The starting design is an antibody Fv modelled against an HU family DNA-binding protein from Eubacteriales. All structures and changes in binding described here come from prediction, not from measurement. Residues are numbered sequentially along each chain, without an antibody numbering scheme.

Target: MTKSDFVYVIAEKTGLTKRDAERATDAVFEAVAEILCGGDRVQFPGFGSFSVRRRAAFTGRHPKTGEPLPIPETMVPVFEPSRQLKEKVND

Starting design: VH: EVQLQQSGPELVKPGASVKISCKASGYTSIDKQSNWVKQSHGKSLEWIGDIETEDGYTSYNQKFKARATLTVDKSSSTAYMELRSLTSEDSAVYYCVKRFLDVVTGKVTYVWGTGTTVTVSS VL: DIVMTQSPASLAVSLGQRATISCRASKSLGSSSSIPVHWYQQKPGQPPKLLIYLGSTLISGVPVRFSGSGSGTDFTLNIHPVEEEDVATYYCQHASLDTRTFGSGTKLEIK

Predicted complex (target, then binder):
């Protein structure tokens, strides 16, 4: 299923124009991204939550020389599905 | 009950243009969109394009994009399709299909017009 | 563009039996209950009429003996029990924001 197919289904279910359905869909994902960039989380009851997980900095080793190699802290966006969504997928 | 009335049959020569009208009448919900569909004799259906009534936004099948123009007059709930540079392959029945929204139920319905027969002959 | 391959081209069914019409998409359309596939009935001399909306939703006034199902690439229109008034050609359609693509049609006859 493409984005175009998905947005079409949204337009049909809501009665929105094609342009408004696409704008609304884009705005949803943009809003989620902005929340995550701010270090916050958003939860959609019955579906799941989006958040950011910290991967701590550590010292690795250079694969060629074996010398200590600092690996910086990174922030990783994650999705945690709700129990309801996990059950629906296995029906 | 919504009914769509299309303009009458057209007999034209190759290279000409036609403009077909489609008007909604009867009890109507909100006219949201008009689609146009071609049905060649004994053949399947081909989508030509659609136009959104509120803002006039159009989408076209690439096959027809250079030769088709869709317009709508929302005050009269009338949609138009102009098809240019006609050839014998354009001889078909052309249907308009309108998408309506019932503001009370939020339900979307599609209604088909009566069809307009276009015959292109030399 | 998505190609919708419809089969069989024609189908003869006894009254009261089941008619099964298949439509295959050239790419997967997903597995939700709201799939962008529609089914139409066209009786001789009439414009097409929408029967099944978004995969499985029955249009108001359409008898419950019509049903739509399917997922991925394979979609089905079922008619059970078949009645004389069901003699028609049936079309599937894929729809997206940018395009609509119809199957080639299946003629249903009573044998």
């Amino acid at each position: 299923m493409t984005k175009s197919d998905f947005v079409y289904v949204i337009a049909e279910k809501t009665g929105l124009t094609k342009r408004d359905a696409e704008r609304a869909t884009d705005a949803v994902f943009e809003a989620v991204a902005e929340i995550l960039c701010g270090g916050d989380r958003v939860q959609f009851p019955g579906f799941g939550s989006f958040s950011v997980r910290r991967r701590a900095a550590f010292t690795g080793r250079h694969p060629k020389t074996g010398e200590p190699l600092p690996i910086p802290e990174t922030m990783v966006p994650v999705f945690e599905p709700s129990r309801q969504l996990k059950e629906k997928v296995n029906d | 009950e919504v009914q769509l009335q299309q303009s009458g049959p057209e007999l034209v020569k190759p290279g000409a243009s036609v403009k077909i009208s489609c008007k909604a009448s009867g009890y109507t919900s909100i006219d949201k969109q008009s689609n146009w569909v071609k049905q060649s004799h004994g053949k399947s259906l081909e989508w030509i394009g659609d136009i959104e009534t509120e803002d006039g936004y159009t989408s076209y099948n690439q096959k027809f994009k250079a030769r088709a123009t869709l317009t709508v007059d929302k005050s009269s709930s009338t949609a138009y399709m102009e098809l240019r540079s006609l050839t014998s392959e354009d001889s078909a029945v052309y249907y308009c299909v309108k998408r309506f929204l019932d503001v009370v139920t939020g339900k979307v319905t599609y209604v088909w017009g009566t069809g307009t027969t276009v015959t292109v002959s030399s | 563009d998505i190609v919708m391959t419809q089969s069989p081209a024609s189908l003869a069914v006894s009254l009261g039996q089941r008619a099964t019409i298949s439509c295959r998409a050239s790419k997967s359309l997903g597995s939700s209950s709201s799939i962008p596939v529609h089914w139409y009935q066209q009786k001789p001399g009439q414009p097409p009429k929408l029967l099944i909306y978004l995969g499985s939703t029955l249009i108001s006034g359409v008898p419950v003996r019509f049903s739509g199902s399917g997922s991925g690439t394979d979609f089905t229109l079922n008619i059970h029990p078949v009645e004389e008034e069901d003699v028609a050609t049936y079309y599937c359609q894929h729809a997206s924001l940018d395009t609509r693509t119809f199957g080639s049609g299946t003629k249903l006859e009573i044998k």

The Fv sits over the target's N-terminal helix and the loop that follows. Light-chain Pro36, His38, Ala95 and Leu97 surround target Tyr8. Target Glu12 forms a salt bridge with heavy-chain Arg99 and hydrogen bonds with heavy-chain Tyr110 and light-chain Tyr53. Past the loop, target Lys18 meets heavy-chain Asp50, Glu52 and Ser59, as well as light-chain Leu97. This design is the first lead, and each step is made from, and compared with, the current lead.

## Step 1: CDR-H2 and CDR-L1

Heavy-chain E52L with light-chain S28P/S34N leaves predicted binding about unchanged. Leu52 still rests against target Thr17 but cannot make the glutamate's hydrogen bond to the Lys18 backbone. Pro28, which has no amide hydrogen, loses the backbone bond to target Met1, while Asn34 keeps the bond to target Lys13 and adds close contact. The lost bonds may be dispensable or offset, and the lead stays.

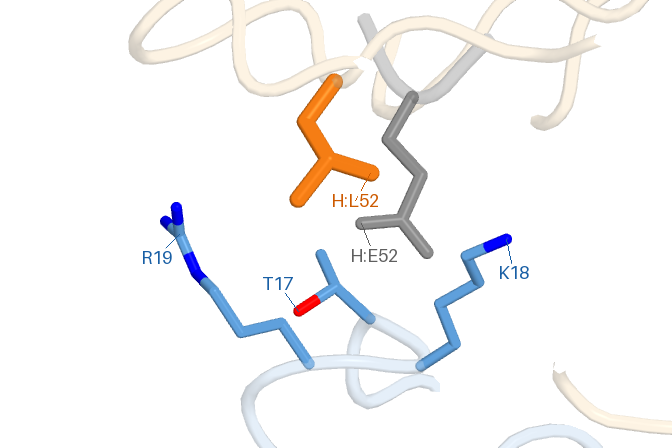
Heavy-chain E52L beside target Thr17, Lys18 and Arg19, with the old side chain in gray, the new one in orange and target residues in blue. Throughout, dashed lines are the polar contacts of just the one model drawn; the text goes by what most predictions agree on, which may be fewer bonds.

## Step 2: CDR-H3, CDR-L1 and CDR-L3

With heavy-chain Y110T and light-chain L29H/S96T, the prediction is level with the lead. The short Thr110 no longer reaches target Glu12, His29 makes no lasting contact, and Thr96 leaves target Ser4 to graze Asp5 and Tyr8. A new hydrogen bond from heavy-chain Arg99 to the Glu12 backbone may partly compensate. Nothing is carried forward.

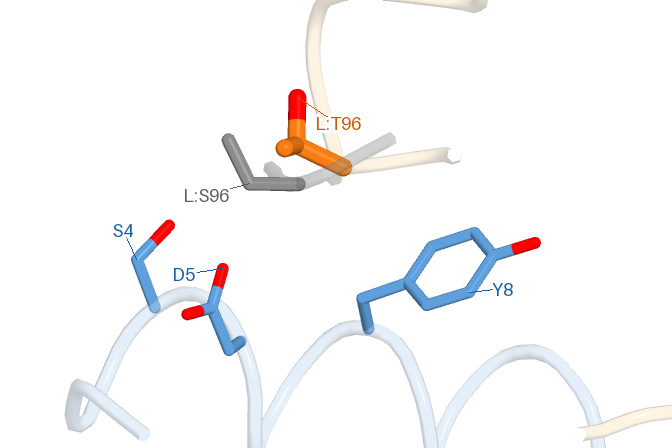
Light-chain S96T with target Ser4, Asp5 and Tyr8.

## Step 3: CDR-H2 and the light-chain framework

Heavy-chain E52Y/D55Y with light-chain Y53K comes out far behind in the prediction and is dropped. The variant cannot be placed reliably, so its contacts are unknown. It removes the carboxylates that engaged the target's Lys18 backbone and Arg19, plus a tyrosine bonded to Glu12, and any of these losses could matter.

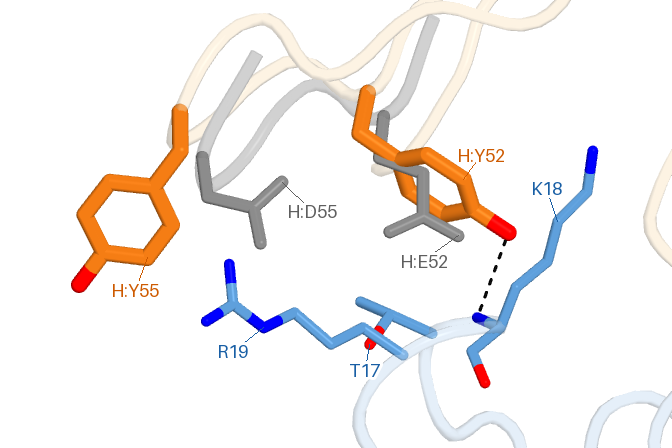
Heavy-chain E52Y/D55Y near target Thr17, Lys18 and Arg19.

## Step 4: CDR-H3

The modelled interaction is much the same after heavy-chain L101F. Leucine lay against target Gly15, and the larger ring covers Thr14 as well. This part of the loop appears to accept either hydrophobic side chain without rewarding the extra surface. The lead keeps Leu101.

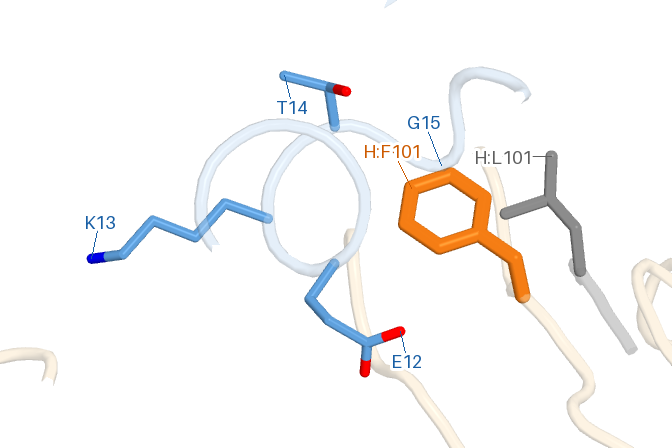
Heavy-chain L101F alongside target Glu12, Lys13, Thr14 and Gly15.

## Step 5: CDR-H1, CDR-H3 and CDR-L1

Heavy-chain S34T/V108T with light-chain L29K brings no clear change in predicted binding. Thr108 is similar in size to valine, but its hydroxyl allows a hydrogen bond to the target Glu12 backbone. Thr34 and Lys29 make no stable contact. Light-chain Ser34 and Ser96 lose their contacts with target Lys13 and Ser4, possibly cancelling any gain. The set is not adopted.

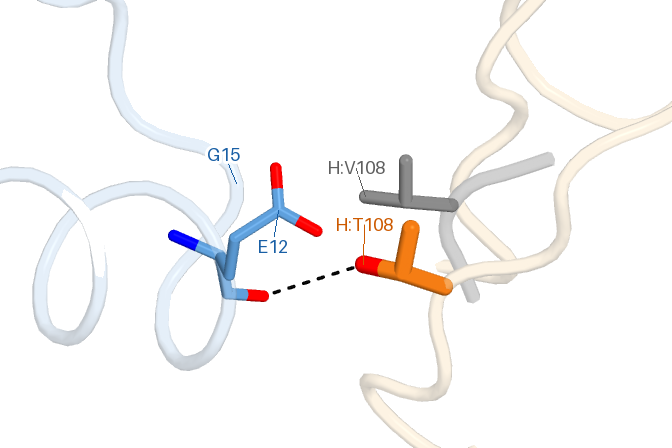
Heavy-chain V108T with target Glu12 and Gly15.

## Step 6: CDR-H2, CDR-L1 and CDR-L3

Predicted binding is reduced by heavy-chain D50W with light-chain S34L/L97W, and the lead stands. No dependable pose emerges. Asp50 formed a salt bridge with target Lys18, Ser34 bonded to Lys13, and Leu97 fitted among Val7, Tyr8 and Lys18. Placing two tryptophans around Lys18 while removing its charge partner plausibly crowds the site.

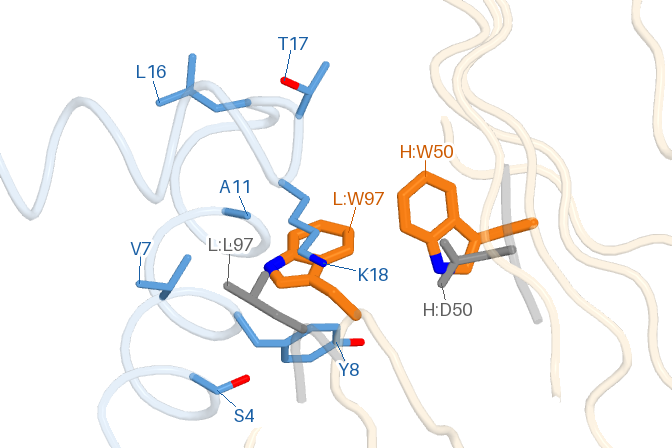
Light-chain L97W and heavy-chain D50W around target Val7, Tyr8 and Lys18.

## Step 7: CDR-L2 and CDR-L3

The modelled interaction gets much weaker with light-chain L54N/S96Y, which is discarded. Leu54 only brushed target Tyr8, Val9 and Glu12, while the small Ser96 sat against Ser4. A tyrosine may not fit there, but the variant's position is too uncertain to separate this from the effect of a polar Asn54.

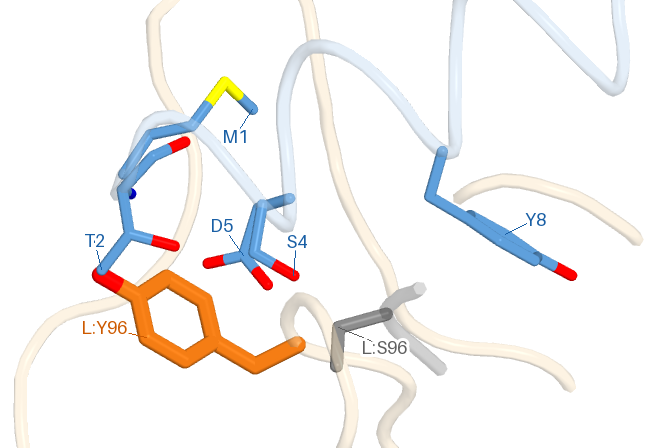
Light-chain S96Y laid onto the earlier design's pose, near target Ser4, Asp5 and Tyr8.

## Step 8: CDR-H1

Heavy-chain K32F leaves the design roughly even in the prediction. Lysine donated a hydrogen bond to the backbone of target Gly15, whereas phenylalanine only skims that residue. The bond therefore seems to contribute little that the ring cannot replace. The lead is retained.

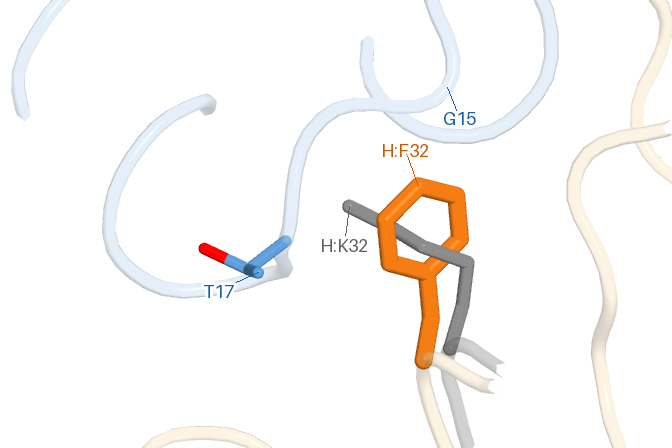
Heavy-chain K32F next to target Gly15 and Thr17.

## Step 9: CDR-H1, CDR-H3 and CDR-L1

Predicted binding is improved by heavy-chain K32F/K107T with light-chain L29D. Phe32 now lies against target Gly15, where the lack of a side chain lets a ring approach the backbone. Heavy-chain Arg99 engages target Glu12 more closely, and heavy-chain Glu54 reaches Thr17, although some peripheral contacts go.

Neither Thr107 nor Asp29 holds a contact. Since K32F alone made no difference, they may act indirectly through loop shape or charge. All three substitutions pass into the new lead.

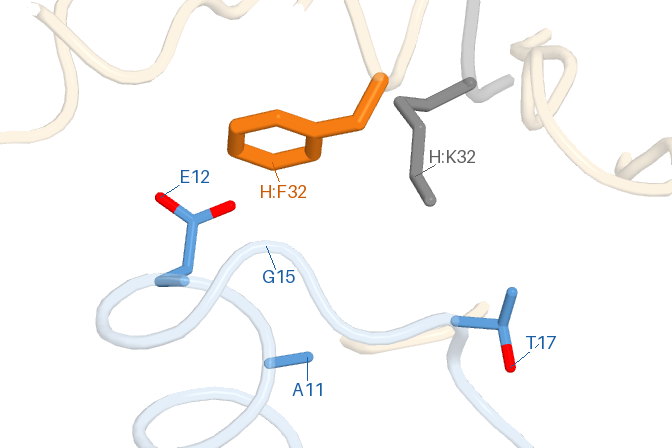
Heavy-chain K32F with target Ala11, Glu12, Gly15 and Thr17.

## Step 10: CDR-H1

After heavy-chain F32W, predicted binding is sharply reduced and the Fv has no well-defined placement. Lysine and phenylalanine are both accommodated beside target Gly15, which suggests that the broad, rigid indole is too large for the space. Phe32 stays.

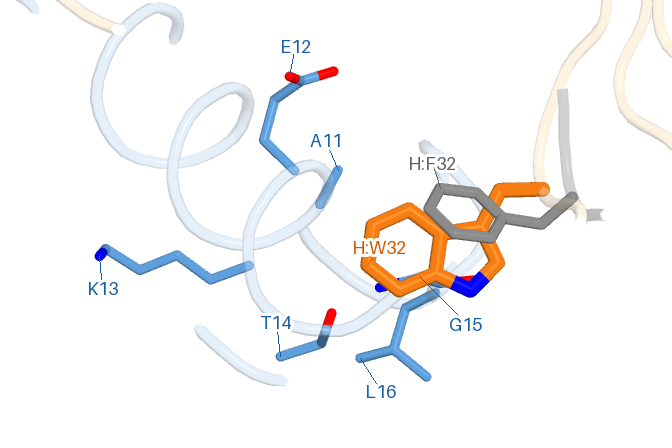
Heavy-chain F32W laid onto the earlier design's pose, beside target residues Ala11 to Leu16.

## Step 11: CDR-H3 and CDR-L1

Heavy-chain V108T with light-chain P36L comes out ahead in the prediction and becomes the current lead. Thr108 again bonds to the target Glu12 backbone, which valine's side chain cannot do. Leu36 contacts target Met1, Asp5 and Tyr8, as proline did, but may free the loop to settle differently: neighbouring Ile35 now meets target Val9.

Light-chain Tyr53 also gains a bond to the Glu12 backbone, while heavy-chain Arg99 loses its own and light-chain Arg100 loses a salt bridge to Glu12. Neither substitution is tested alone, so the credit cannot be divided.

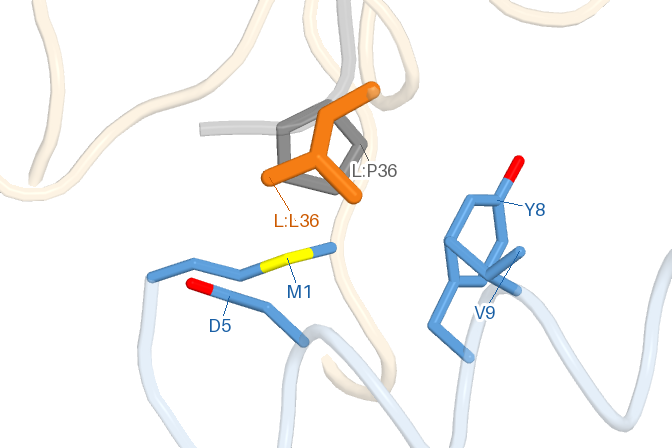
Light-chain P36L with target Met1, Asp5, Tyr8 and Val9.

## Step 12: CDR-H1, CDR-H3 and CDR-L1

Combining heavy-chain F32K/R99F with light-chain L36P makes the modelled interaction much weaker. Lys32 recovers its bond to target Gly15, but Phe99 sets a nonpolar ring against Glu12 where there was a salt bridge. Pro36 fails to reach target Tyr8, and the contact between light-chain Ile35 and target Val9 disappears. Both the lost polar partner and the looser hold on the helix may contribute. The lead is kept.

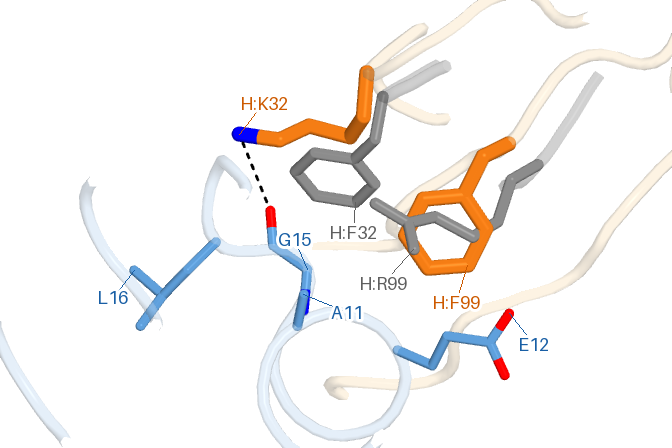
Heavy-chain R99F/F32K near target Ala11, Glu12, Gly15 and Leu16.

## Step 13: CDR-H3, CDR-L1 and the light-chain framework

Heavy-chain Y110F with light-chain K27R/Y53R falls behind in the prediction and is not retained. Arg27 and Arg53 form new salt bridges with target Asp5 and Glu12, respectively. However, both tyrosine hydroxyls that bonded to Glu12 are gone, and Phe110 offers only nonpolar contact. The added charge pairs apparently do not make up for those hydrogen bonds.

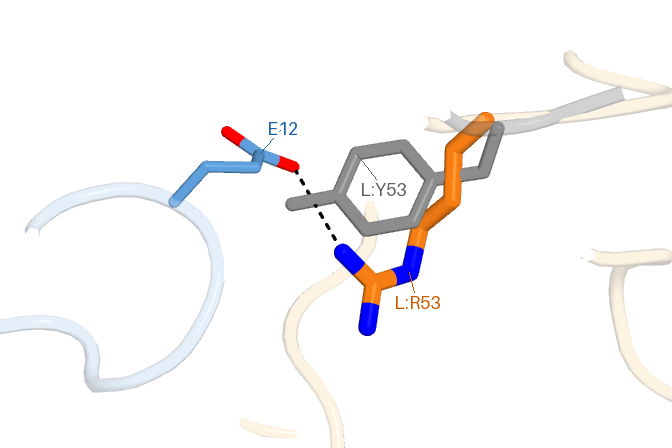
Light-chain Y53R with target Glu12.

## Step 14: CDR-H2, CDR-L1 and CDR-L3

A large reduction in predicted binding follows heavy-chain E52T with light-chain S33T/L97F. Thr33, like serine, only grazes target Met1. Phe97 extends to target Ala11, but it and Thr52 both lose their predecessors' hydrogen bonds to Lys18. Heavy-chain Asp50, Tyr57 and Ser59 also let go of that lysine. Because Glu52 was replaced without penalty in step 1, this wider disruption is the likelier cause, perhaps driven by the bulkier ring. The variant is set aside.

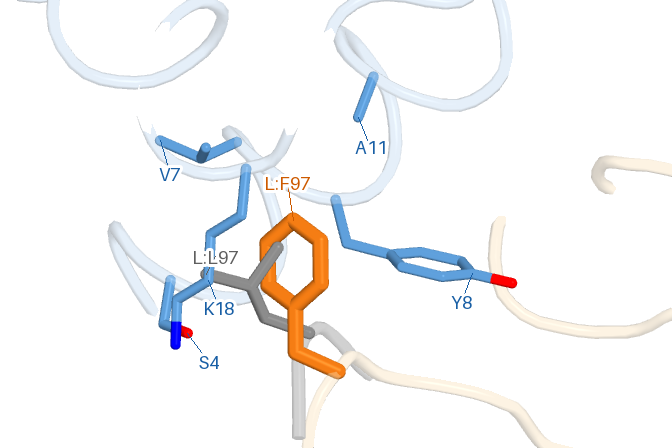
Light-chain L97F among target Ser4, Val7, Tyr8, Ala11 and Lys18.

## Step 15: CDR-L2 and CDR-L3

Light-chain L54I/R100Y trails the lead by a wide margin in the prediction and is rejected. Leu54 lay along target Glu12 and Lys13, and Arg100 bonded to Tyr8. Different branching at one position or an aromatic ring at the other could disturb the fit, but no trustworthy pose is available to tell which.

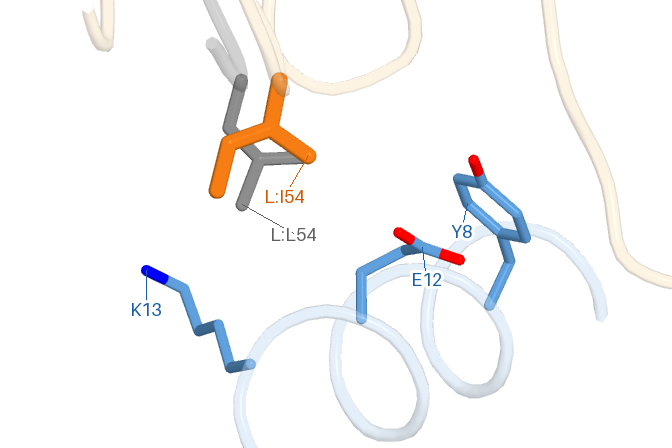
Light-chain L54I near target Tyr8, Glu12 and Lys13.

## Step 16: CDR-H2, CDR-H3 and CDR-L1

With heavy-chain D55S/R99M and light-chain L36P, predicted binding is greatly reduced and the placement becomes uncertain. Asp55 had only marginal contact with target Thr17 and Arg19. As in step 12, a nonpolar residue replaces the arginine paired with target Glu12 while proline returns to the light chain, so these effects remain entangled. The lead does not change.

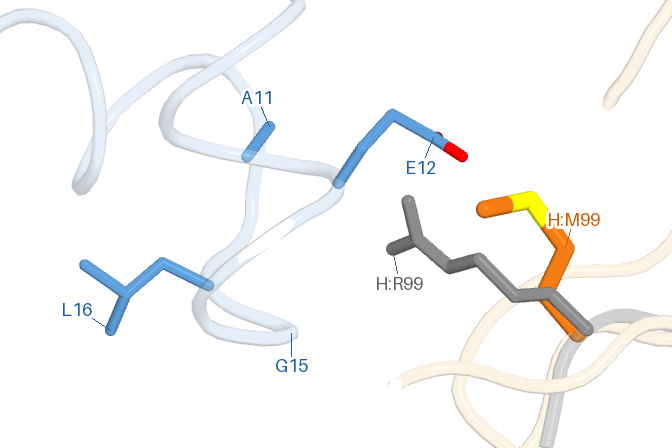
Heavy-chain R99M laid onto the earlier design's pose, with target Ala11, Glu12, Gly15 and Leu16.

## Step 17: CDR-H3

The modelled interaction gets stronger with heavy-chain R99N, which is adopted. Asparagine replaces the salt bridge to target Glu12 with a hydrogen bond. Light-chain Arg100 switches from target Tyr8 to a salt bridge with Glu12, and heavy-chain Tyr110 gains a bond to Tyr8. The shorter, neutral side chain probably makes room for this arrangement while still giving the carboxylate a polar partner.

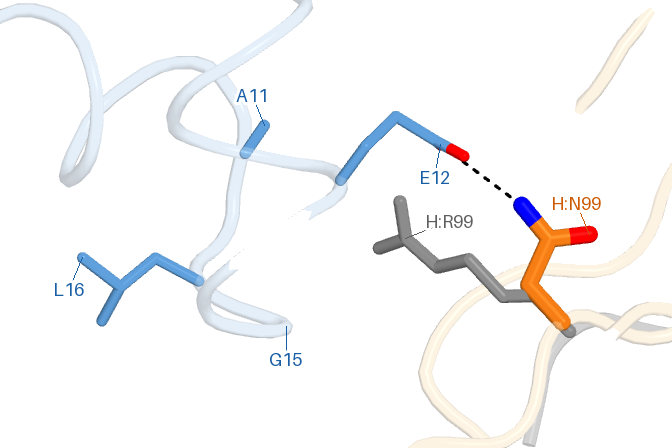
Heavy-chain R99N with target Ala11, Glu12, Gly15 and Leu16.

## The resulting design

The best design overall carries heavy-chain K32F/R99N/K107T/V108T and light-chain L29D/P36L. Its predicted binding is greatly improved over the start, with moderate confidence in the modelled interface.

Final design: VH: EVQLQQSGPELVKPGASVKISCKASGYTSIDFQSNWVKQSHGKSLEWIGDIETEDGYTSYNQKFKARATLTVDKSSSTAYMELRSLTSEDSAVYYCVKNFLDVVTGTTTYVWGTGTTVTVSS VL: DIVMTQSPASLAVSLGQRATISCRASKSDGSSSSILVHWYQQKPGQPPKLLIYLGSTLISGVPVRFSGSGSGTDFTLNIHPVEEEDVATYYCQHASLDTRTFGSGTKLEIK

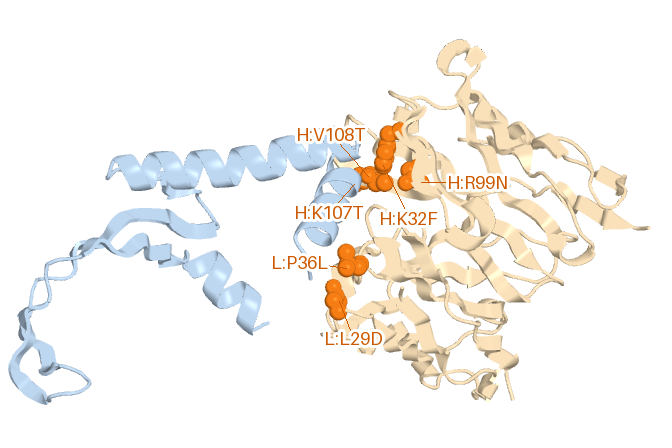
The whole final complex, with the target in pale blue, the binder in pale orange and side chains that differ from the start as orange spheres.

## What the predictions favor

Target Tyr8, Glu12 and Lys18 carry the interface. Around Glu12, the predictions favor hydrogen-bond donors, namely heavy-chain Asn99, Thr108 and Tyr110 and light-chain Tyr53, with light-chain Arg100 supplying the charge. The clearest single result is the preference for asparagine over arginine at heavy-chain position 99.

Around Tyr8 and the adjacent helix surface, they favor aliphatic residues, light-chain Ile35, Leu36, Ala95 and Leu97, with light-chain His38 and heavy-chain Tyr110 bonding to the hydroxyl. For Lys18, they favor keeping heavy-chain Asp50 as an acidic partner, supported by heavy-chain Ser59 and light-chain Leu97. Beside target Gly15, phenylalanine fits at heavy-chain position 32, but tryptophan is strongly disfavored.

Other changes to avoid, with less certainty because they occur only in combination, are aromatic residues at light-chain positions 96, 97 and 100, nonpolar residues at heavy-chain position 99, a return to light-chain Pro36, and replacement of light-chain Tyr53 or Leu54. Extra bulk or an extra salt bridge does not by itself ensure better predicted binding.